# Reading a Minibinder Against a Bacterial ASCH Domain-Containing Protein, Swap by Swap

Target, an ASCH domain-containing protein from Bacteria: MNLPRDEMAFRKQYQGLVLQRKLTTIFRPGNRIYPNWRGYKPGEVVTLRVIEKVGDDAKKIPPTFNDIKLKIKIAEIQVKNIEELSQKDFIGSSEDVQDITSLKQHLSHIYRKPISSYHKQLVTQITIAYLE

Starting binder, a minibinder: GPELEELTEAEMDELMDENPEVEEIAAIVIMAADKGIATQETLTTLLSGFPGVQVTVDEDGVTVTLDPYRFFKEPPRFRDRRGERPRRLSLRLQ

In silico complex, binder last:
Amino acid sequence: MNLPRDEMAFRKQYQGLVLQRKLTTIFRPGNRIYPNWRGYKPGEVVTLRVIEKVGDDAKKIPPTFNDIKLKIKIAEIQVKNIEELSQKDFIGSSEDVQDITSLKQHLSHIYRKPISSYHKQLVTQITIAYLE
Amino acid sequence: GPELEELTEAEMDELMDENPEVEEIAAIVIMAADKGIATQETLTTLLSGFPGVQVTVDEDGVTVTLDPYRFFKEPPRFRDRRGERPRRLSLRLQ
């Protein structure tokens, strides 16, 4: 199932933070600014979705989503070199993503690439604002 | 046909990361759709400079099909069901 361009997906482990409106800073690999693949426009309103089951690419089983849908605004979106991030950039991020090292581990886990593949690479820092 | 199976999200991410030309094609389609001009004729024209590219526009959206032998200098890692040949790649972009 293709995620619509105006949706943003989060894994279930972040559902608690999302429901409490505590997760406000997220990172995506590469350049995720419109019109790039899976990119967003500054100020865009999108629907936050939560993945119930991640699926299995080897068996061609797509992810499934649960019933959570929240309207959020892309309050800020910036492409940065991952090595140029400072501690301030992680304010509002999840507990497992609090510095460059943990960000590389997170991206490696989510996108199934070696940690080394993120050395000196671009990431997109997205600040979201909850509208409900 | 069976060689035109849609890519998974992970396969799409890998394809985009490794092939800037594919991401450029996707950006063209995304911008055309946003401007309300993503018709069969317009997209065929906009994508005519890329060898081995076919576009199909239907009520469900835009699909771009990449011929592994005409589009890529080295065929991508995605193989047919028997693992023997690079498969044709179908990208659902809308």

Every structure and every change in binding described here was computed by a structure prediction model, which scored each variant's interface; nothing was measured.

## Round 1: T8E + A26I + M31V + D34E

The model's entry for T8E + A26I + M31V + D34E listed the predicted effect on binding as strongly unfavorable, so the starting design stayed the current lead. In that lead, binder D34, on helix 2, formed a hydrogen bond with target Y34 and a salt bridge with target K41. M31, on the same helix, rested against target P35, while T8 (in the loop before helix 1) and A26 made only marginal contact with D57 and W37. The variant's binding pose was not predicted with confidence, so its new contacts can't be read. D34E kept the negative charge but lengthened the side chain, which may have upset a close fit; with four swaps together, none can be singled out.

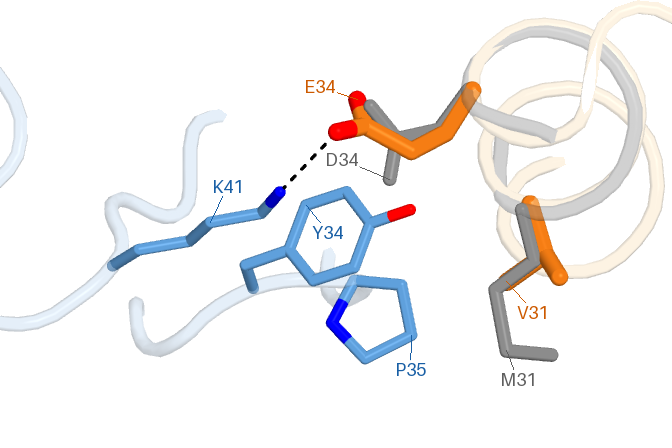
Close-up of D34E and M31V with target residues Y34, P35 and K41; the old side chains are gray, the new ones orange and the target's residues blue. Only one of the repeated predictions is pictured each time, with dashes for its possible hydrogen bonds; the text follows the consensus of the predictions, so the two can differ.

## Round 2: M12K + A27S

M12K + A27S versus the current lead: the predicted advantage went to the variant, by a plain margin, and it became the new lead. On helix 1, M12 had lain against target W37, and K12 still did, perhaps because lysine's long carbon chain can cover an aromatic ring much as methionine does. On helix 2, A27 had only touched target P35; S27 kept that contact and added a side-chain hydrogen bond to P35's backbone. Nearby, binder D13 gained a salt bridge with target R38. The two swaps came together, so the credit is shared.

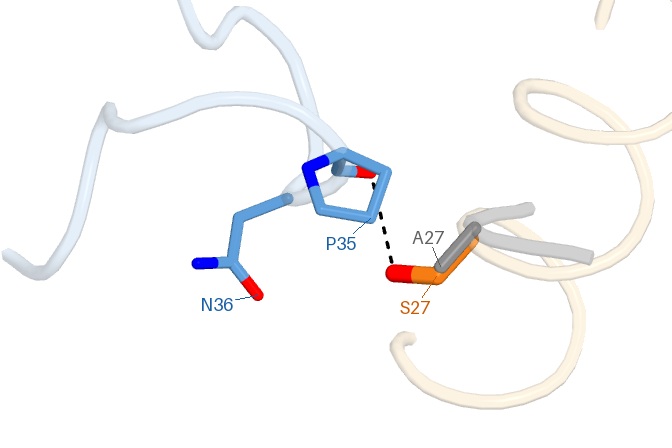
Close-up of A27S with target residues P35 and N36.

## Round 3: E23K + D34N

From what the model said, E23K + D34N likely diminished binding, and by a large amount; the current lead was kept. Binder E23, on helix 2, had contacted target N36 and W37, with its side chain hydrogen-bonded to W37's backbone. D34 still held its salt bridge with target K41 and its hydrogen bond with Y34. The new pose was too uncertain to interpret. One likely problem is charge: D34N gave up the negative group that had faced K41, and E23K reversed the charge at its own position. This pair alone can't say which swap mattered more.

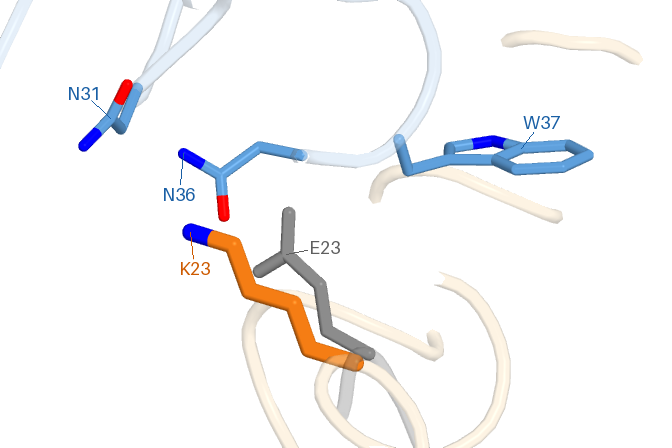
Close-up of E23K, laid onto the earlier design's pose, with target residues N31, N36 and W37.

## Round 4: E9F + M16L + I30Y + L93Q

When E9F + M16L + I30Y + L93Q went into the binder, predicted affinity for the target fell sharply, and the current lead stood. E9 had paired with target R38 in a salt bridge. M16 on helix 1 and L93 in the C-terminal loop had both pressed against W37, and I30 on helix 2 had covered Y34, P35 and W37. The model offered no dependable pose for the variant. Losing E9's charge and placing a polar glutamine where L93 had met an aromatic ring both plausibly hurt, but the four effects can't be separated.

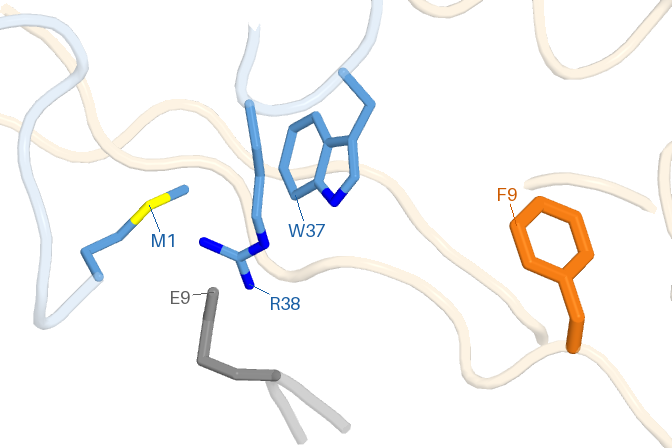
Close-up of E9F, laid onto the earlier design's pose, with target residues M1, W37 and R38.

## Round 5: E23D

The entry for E23D listed its predicted effect on binding as strongly unfavorable, and the current lead was retained. This was a single swap, so the result belongs to position 23. E23 had hydrogen-bonded to the backbone of target W37 and touched N36. Aspartate has the same charge but is one carbon shorter, so it probably reached the target less well. That remains an inference, because the variant's pose was not settled.

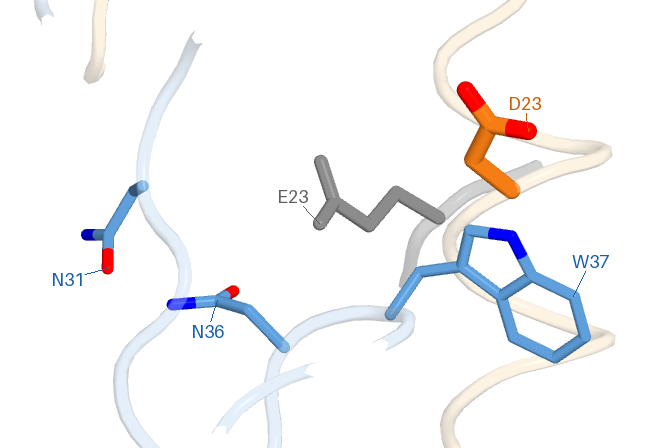
Close-up of E23D, laid onto the earlier design's pose, with target residues N31, N36 and W37.

## Round 6: D17S + A26N + I30L + R92K

D17S + A26N + I30L + R92K versus the current lead: the predicted advantage went to the current lead, by a wide margin, so nothing changed. D17, on helix 1, had made a salt bridge with target K113, and I30 had covered Y34, P35 and W37. A26 and R92 had only grazed W37. No trustworthy pose emerged to show what replaced these contacts. Serine carries no charge to pair with K113, which may be part of the loss, though the round doesn't isolate it.

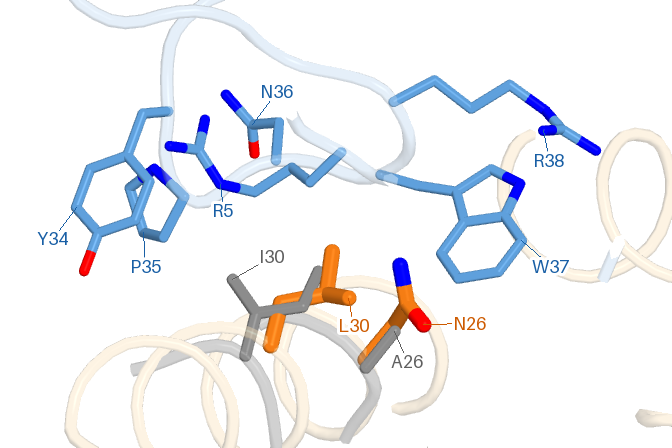
Close-up of I30L and A26N, laid onto the earlier design's pose, with target residues R5, Y34, P35, N36, W37 and R38.

## Round 7: E23K

From what the model said, E23K likely diminished binding, again by a large amount, and the current lead was unchanged. Here the swap from round 3 stood alone, against the same lead. It was enough by itself to bring a large predicted loss, which leaves the part played by D34N unknown. Lysine is long, but its positively charged end is a poor stand-in for the carboxylate that had bonded to W37's backbone. The pose was again unclear.

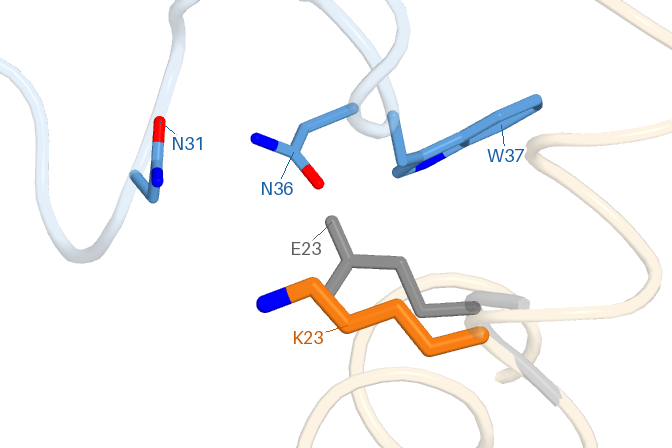
Close-up of E23K, laid onto the earlier design's pose, with target residues N31, N36 and W37.

## Round 8: P75K

When P75K went into the binder, predicted affinity for the target rose by a plain margin, and the variant became the new lead. Position 75 sits in a loop and had no steady contact with the target before or after. Elsewhere, binder E11 took up a salt bridge with target K60, while also lying near the like-charged D57. How a swap so far from the target would bring this about is not something the contacts explain.

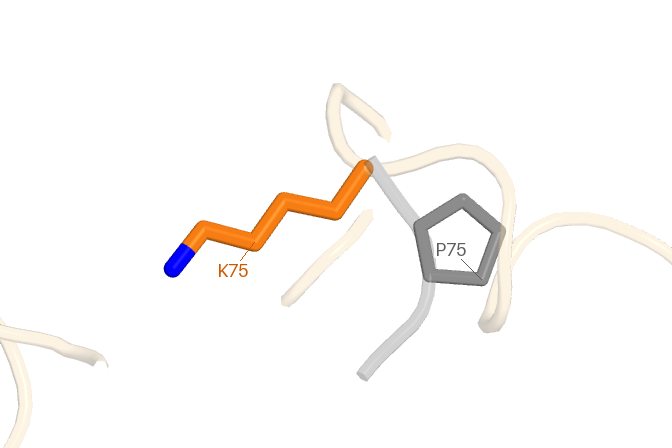
Close-up of P75K, with no target residue close enough to be drawn.

## Round 9: A10E + M16F + E23Q + S27A

The entry for A10E + M16F + E23Q + S27A listed the predicted effect on binding as strongly unfavorable, and the P75K design remained the current lead. This time the pose was readable. E10 gained a backbone hydrogen bond to target D57 but set its own negative charge beside that acid. F16 still lay against W37. Q23 kept contact with N36 but lost the bond to W37's backbone, and A27 lost the one to P35's backbone. E11's salt bridge with K60 also went, although D17 gained contacts with R32, Y118 and H119. The likely reason is that the new contacts didn't repay the lost polar ones, with no single swap to blame.

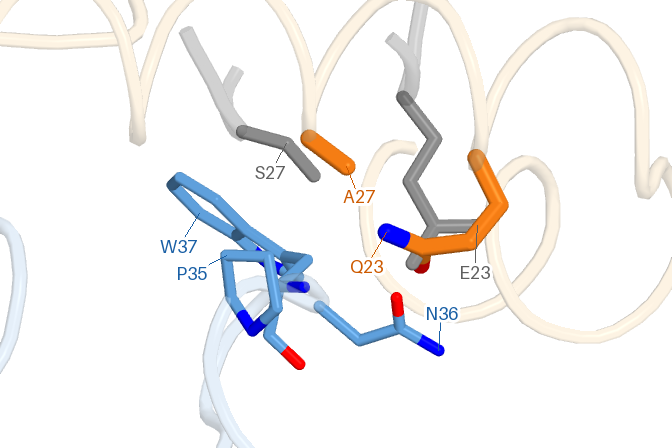
Close-up of E23Q and S27A with target residues P35, N36 and W37.

## Round 10: A10E + E23Q + S27A + L93S

A10E + E23Q + S27A + L93S versus the current lead: the predicted advantage went to the current lead, again by a wide margin. Three of these swaps had appeared in round 9; the newcomer was L93S. L93 had rested its greasy side chain on target W37, and serine is smaller and polar, so it probably covers that ring less well. The pose could not be pinned down, and the shared swaps may account for much of the loss.

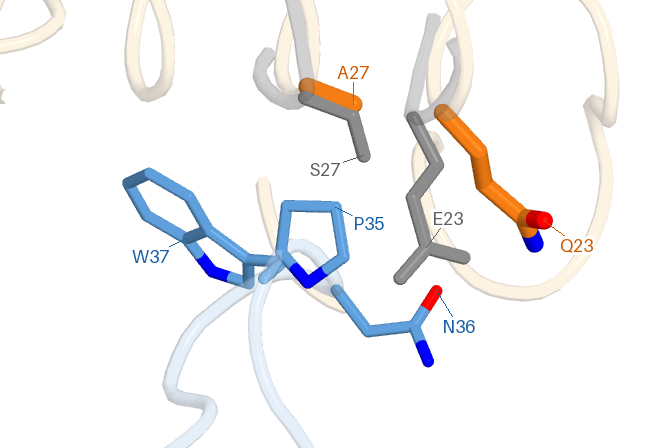
Close-up of E23Q and S27A, laid onto the earlier design's pose, with target residues P35, N36 and W37.

## Round 11: E9N + D34W

From what the model said, E9N + D34W likely diminished binding by a large amount, so the current lead held its place. E9 had paired with target R38 and touched N2; D34 had paired with K41 and hydrogen-bonded to Y34. Both swaps removed a negative charge facing a positive target residue, which is the likeliest common thread. The variant's own contacts were too uncertain to report.

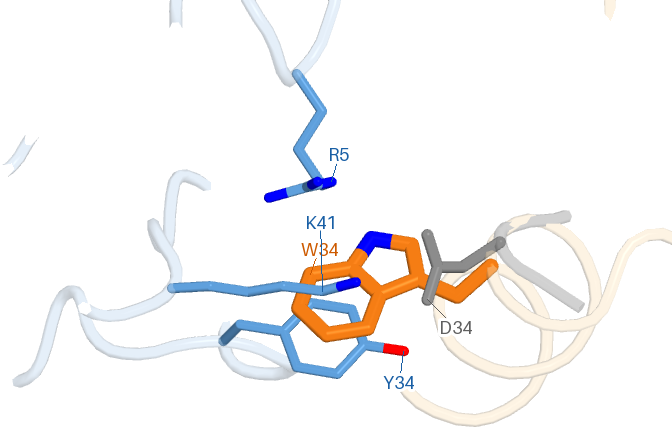
Close-up of D34W, laid onto the earlier design's pose, with target residues R5, Y34 and K41.

## Round 12: E11L + K12S + D13E + I30F

When E11L + K12S + D13E + I30F went into the binder, predicted affinity for the target fell sharply, and the current lead stayed. E11 had bridged to target K60, K12 had lain along W37, D13 had bonded to both W37 and R38, and I30 had covered Y34 and W37. E11L gave up a charge and K12S most of a side chain, either of which could plausibly cost binding. Without a firm pose, the blame can't be divided.

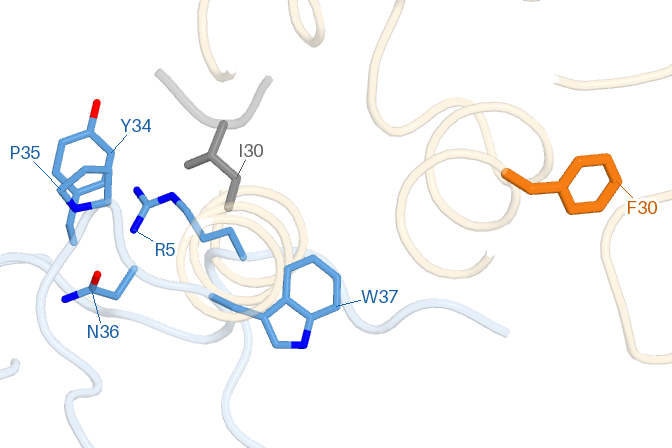
Close-up of I30F, laid onto the earlier design's pose, with target residues R5, Y34, P35, N36 and W37.

## Round 13: E6D

The entry for E6D listed its predicted effect on binding as unfavorable, by a plain margin, and the current lead was kept. E6, in the loop before helix 1, had only brushed target K60, whereas D6 made a backbone hydrogen bond to it. K12 and R92 each gained a hydrogen bond to N2 as well. The contacts improved on paper, so they don't explain the result.

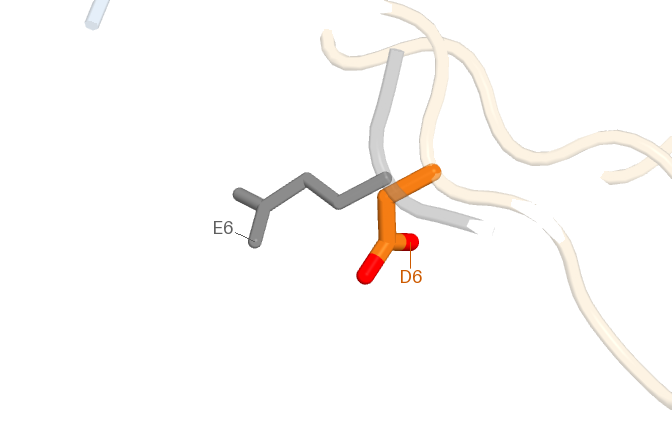
Close-up of E6D, with no target residue close enough to be drawn.

## Round 14: E6D + E23Q + M31I + T56E

E6D + E23Q + M31I + T56E versus the current lead: the predicted advantage went to the variant, by a plain margin, and it became the new lead. D6 again made its backbone hydrogen bond to target K60. Q23, close to glutamate in size, this time kept the side-chain bond to W37's backbone. I31 still sat against P35, and E56, on strand 1, had no steady target contact. E9 and A10 gained backbone hydrogen bonds to D57, while T8 lost its own bond there. Keeping the W37 bond probably helped, but the gain belongs to the group.

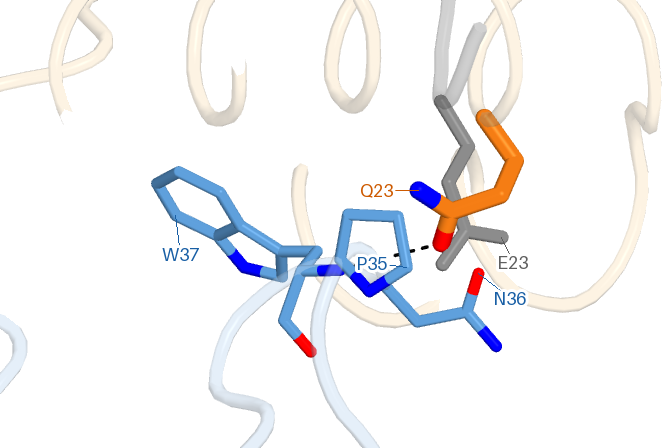
Close-up of E23Q with target residues P35, N36 and W37.

## Round 15: E14R

From what the model said, E14R likely diminished binding, by a plain margin, and the current lead was unchanged. Position 14, on helix 1, only grazed target K113 before and after. Arginine brought a positive charge towards that lysine, where glutamate had offered a negative one, and this may explain the drop. E9 also lost its contact with target M1.

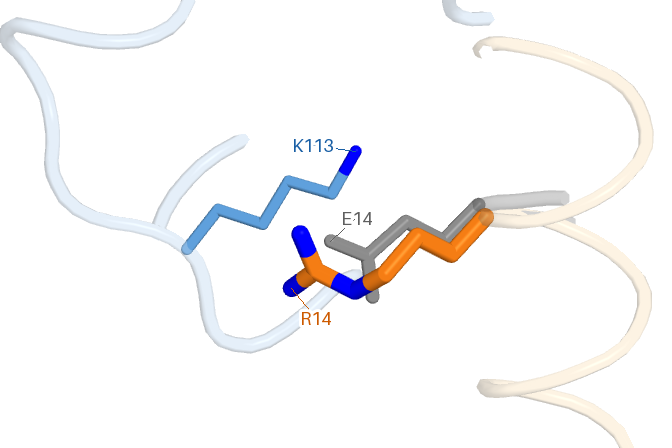
Close-up of E14R with target residue K113.

## Round 16: S27G + I31V

When S27G + I31V went into the binder, predicted affinity for the target fell sharply, and the round 14 design remained the lead. G27 has no side chain to bond with P35's backbone and now scarcely met that residue, a plausible source of the loss. V31 still touched P35 and reached Y34 too, so its contacts show no obvious fault, though the swaps weren't tested apart.

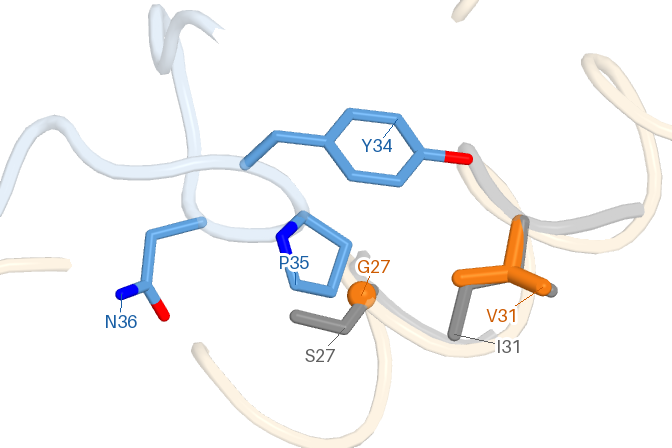
Close-up of I31V and S27G with target residues Y34, P35 and N36.

## The final design

The overall best was the round 14 design, which combined M12K, A27S, P75K, E6D, E23Q, M31I and T56E. Its predicted binding was far better than the starting design's, with a confidently modelled interface.

Final binder: GPELEDLTEAEKDELMDENPEVQEIASIVIIAADKGIATQETLTTLLSGFPGVQVEVDEDGVTVTLDPYRFFKEKPRFRDRRGERPRRLSLRLQ

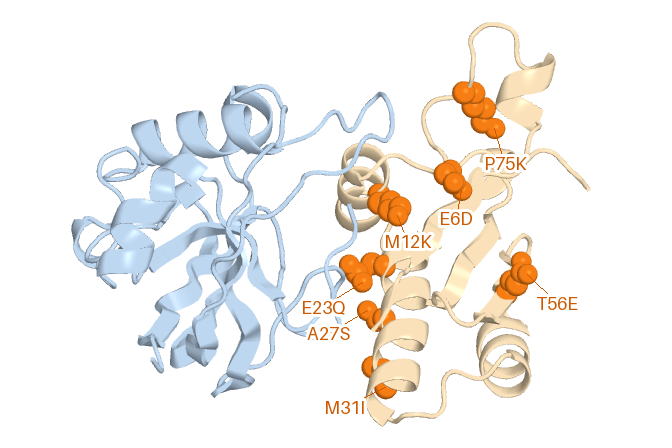
The whole final complex, with the target in pale blue, the binder in pale orange and the side chains that differ from the start as orange spheres.

## What this target wants from a binder

The predictions favor two binder helices gripping a target surface centered on Y34, P35 and W37 and ringed with positive charge.

On helix 2, position 23 carries the clearest lesson. It wants a side chain of glutamate's length that can bond to W37's backbone. Aspartate and lysine each brought a large predicted loss alone; glutamine appeared in both losing and winning groups, and kept the bond in the winning one. Position 27 favors serine, since alanine and glycine lost its bond to P35's backbone, though always alongside other swaps. Position 30 seems to want isoleucine against Y34, P35 and W37: leucine, tyrosine and phenylalanine all sat in losing groups. Position 31 needs a greasy side chain against P35, with isoleucine in the best design. Aspartate at 34 suits K41 and Y34, and no replacement there was part of a gain.

On helix 1, the predictions favor acids at 9, 13 and 17, facing R38, R32 and K113, and a long side chain at 12 and methionine at 16 against W37. Most of that evidence comes from grouped swaps. Leucine at 93 also appears useful near W37.

What to avoid is mainly misplaced charge: a positive residue at 14 near K113, and probably an added acid at 10 beside D57. Two cautions remain. P75K helped without touching the target, and E6D looked harmful alone yet belonged to the best design, so a swap is best judged in the background where it will be used.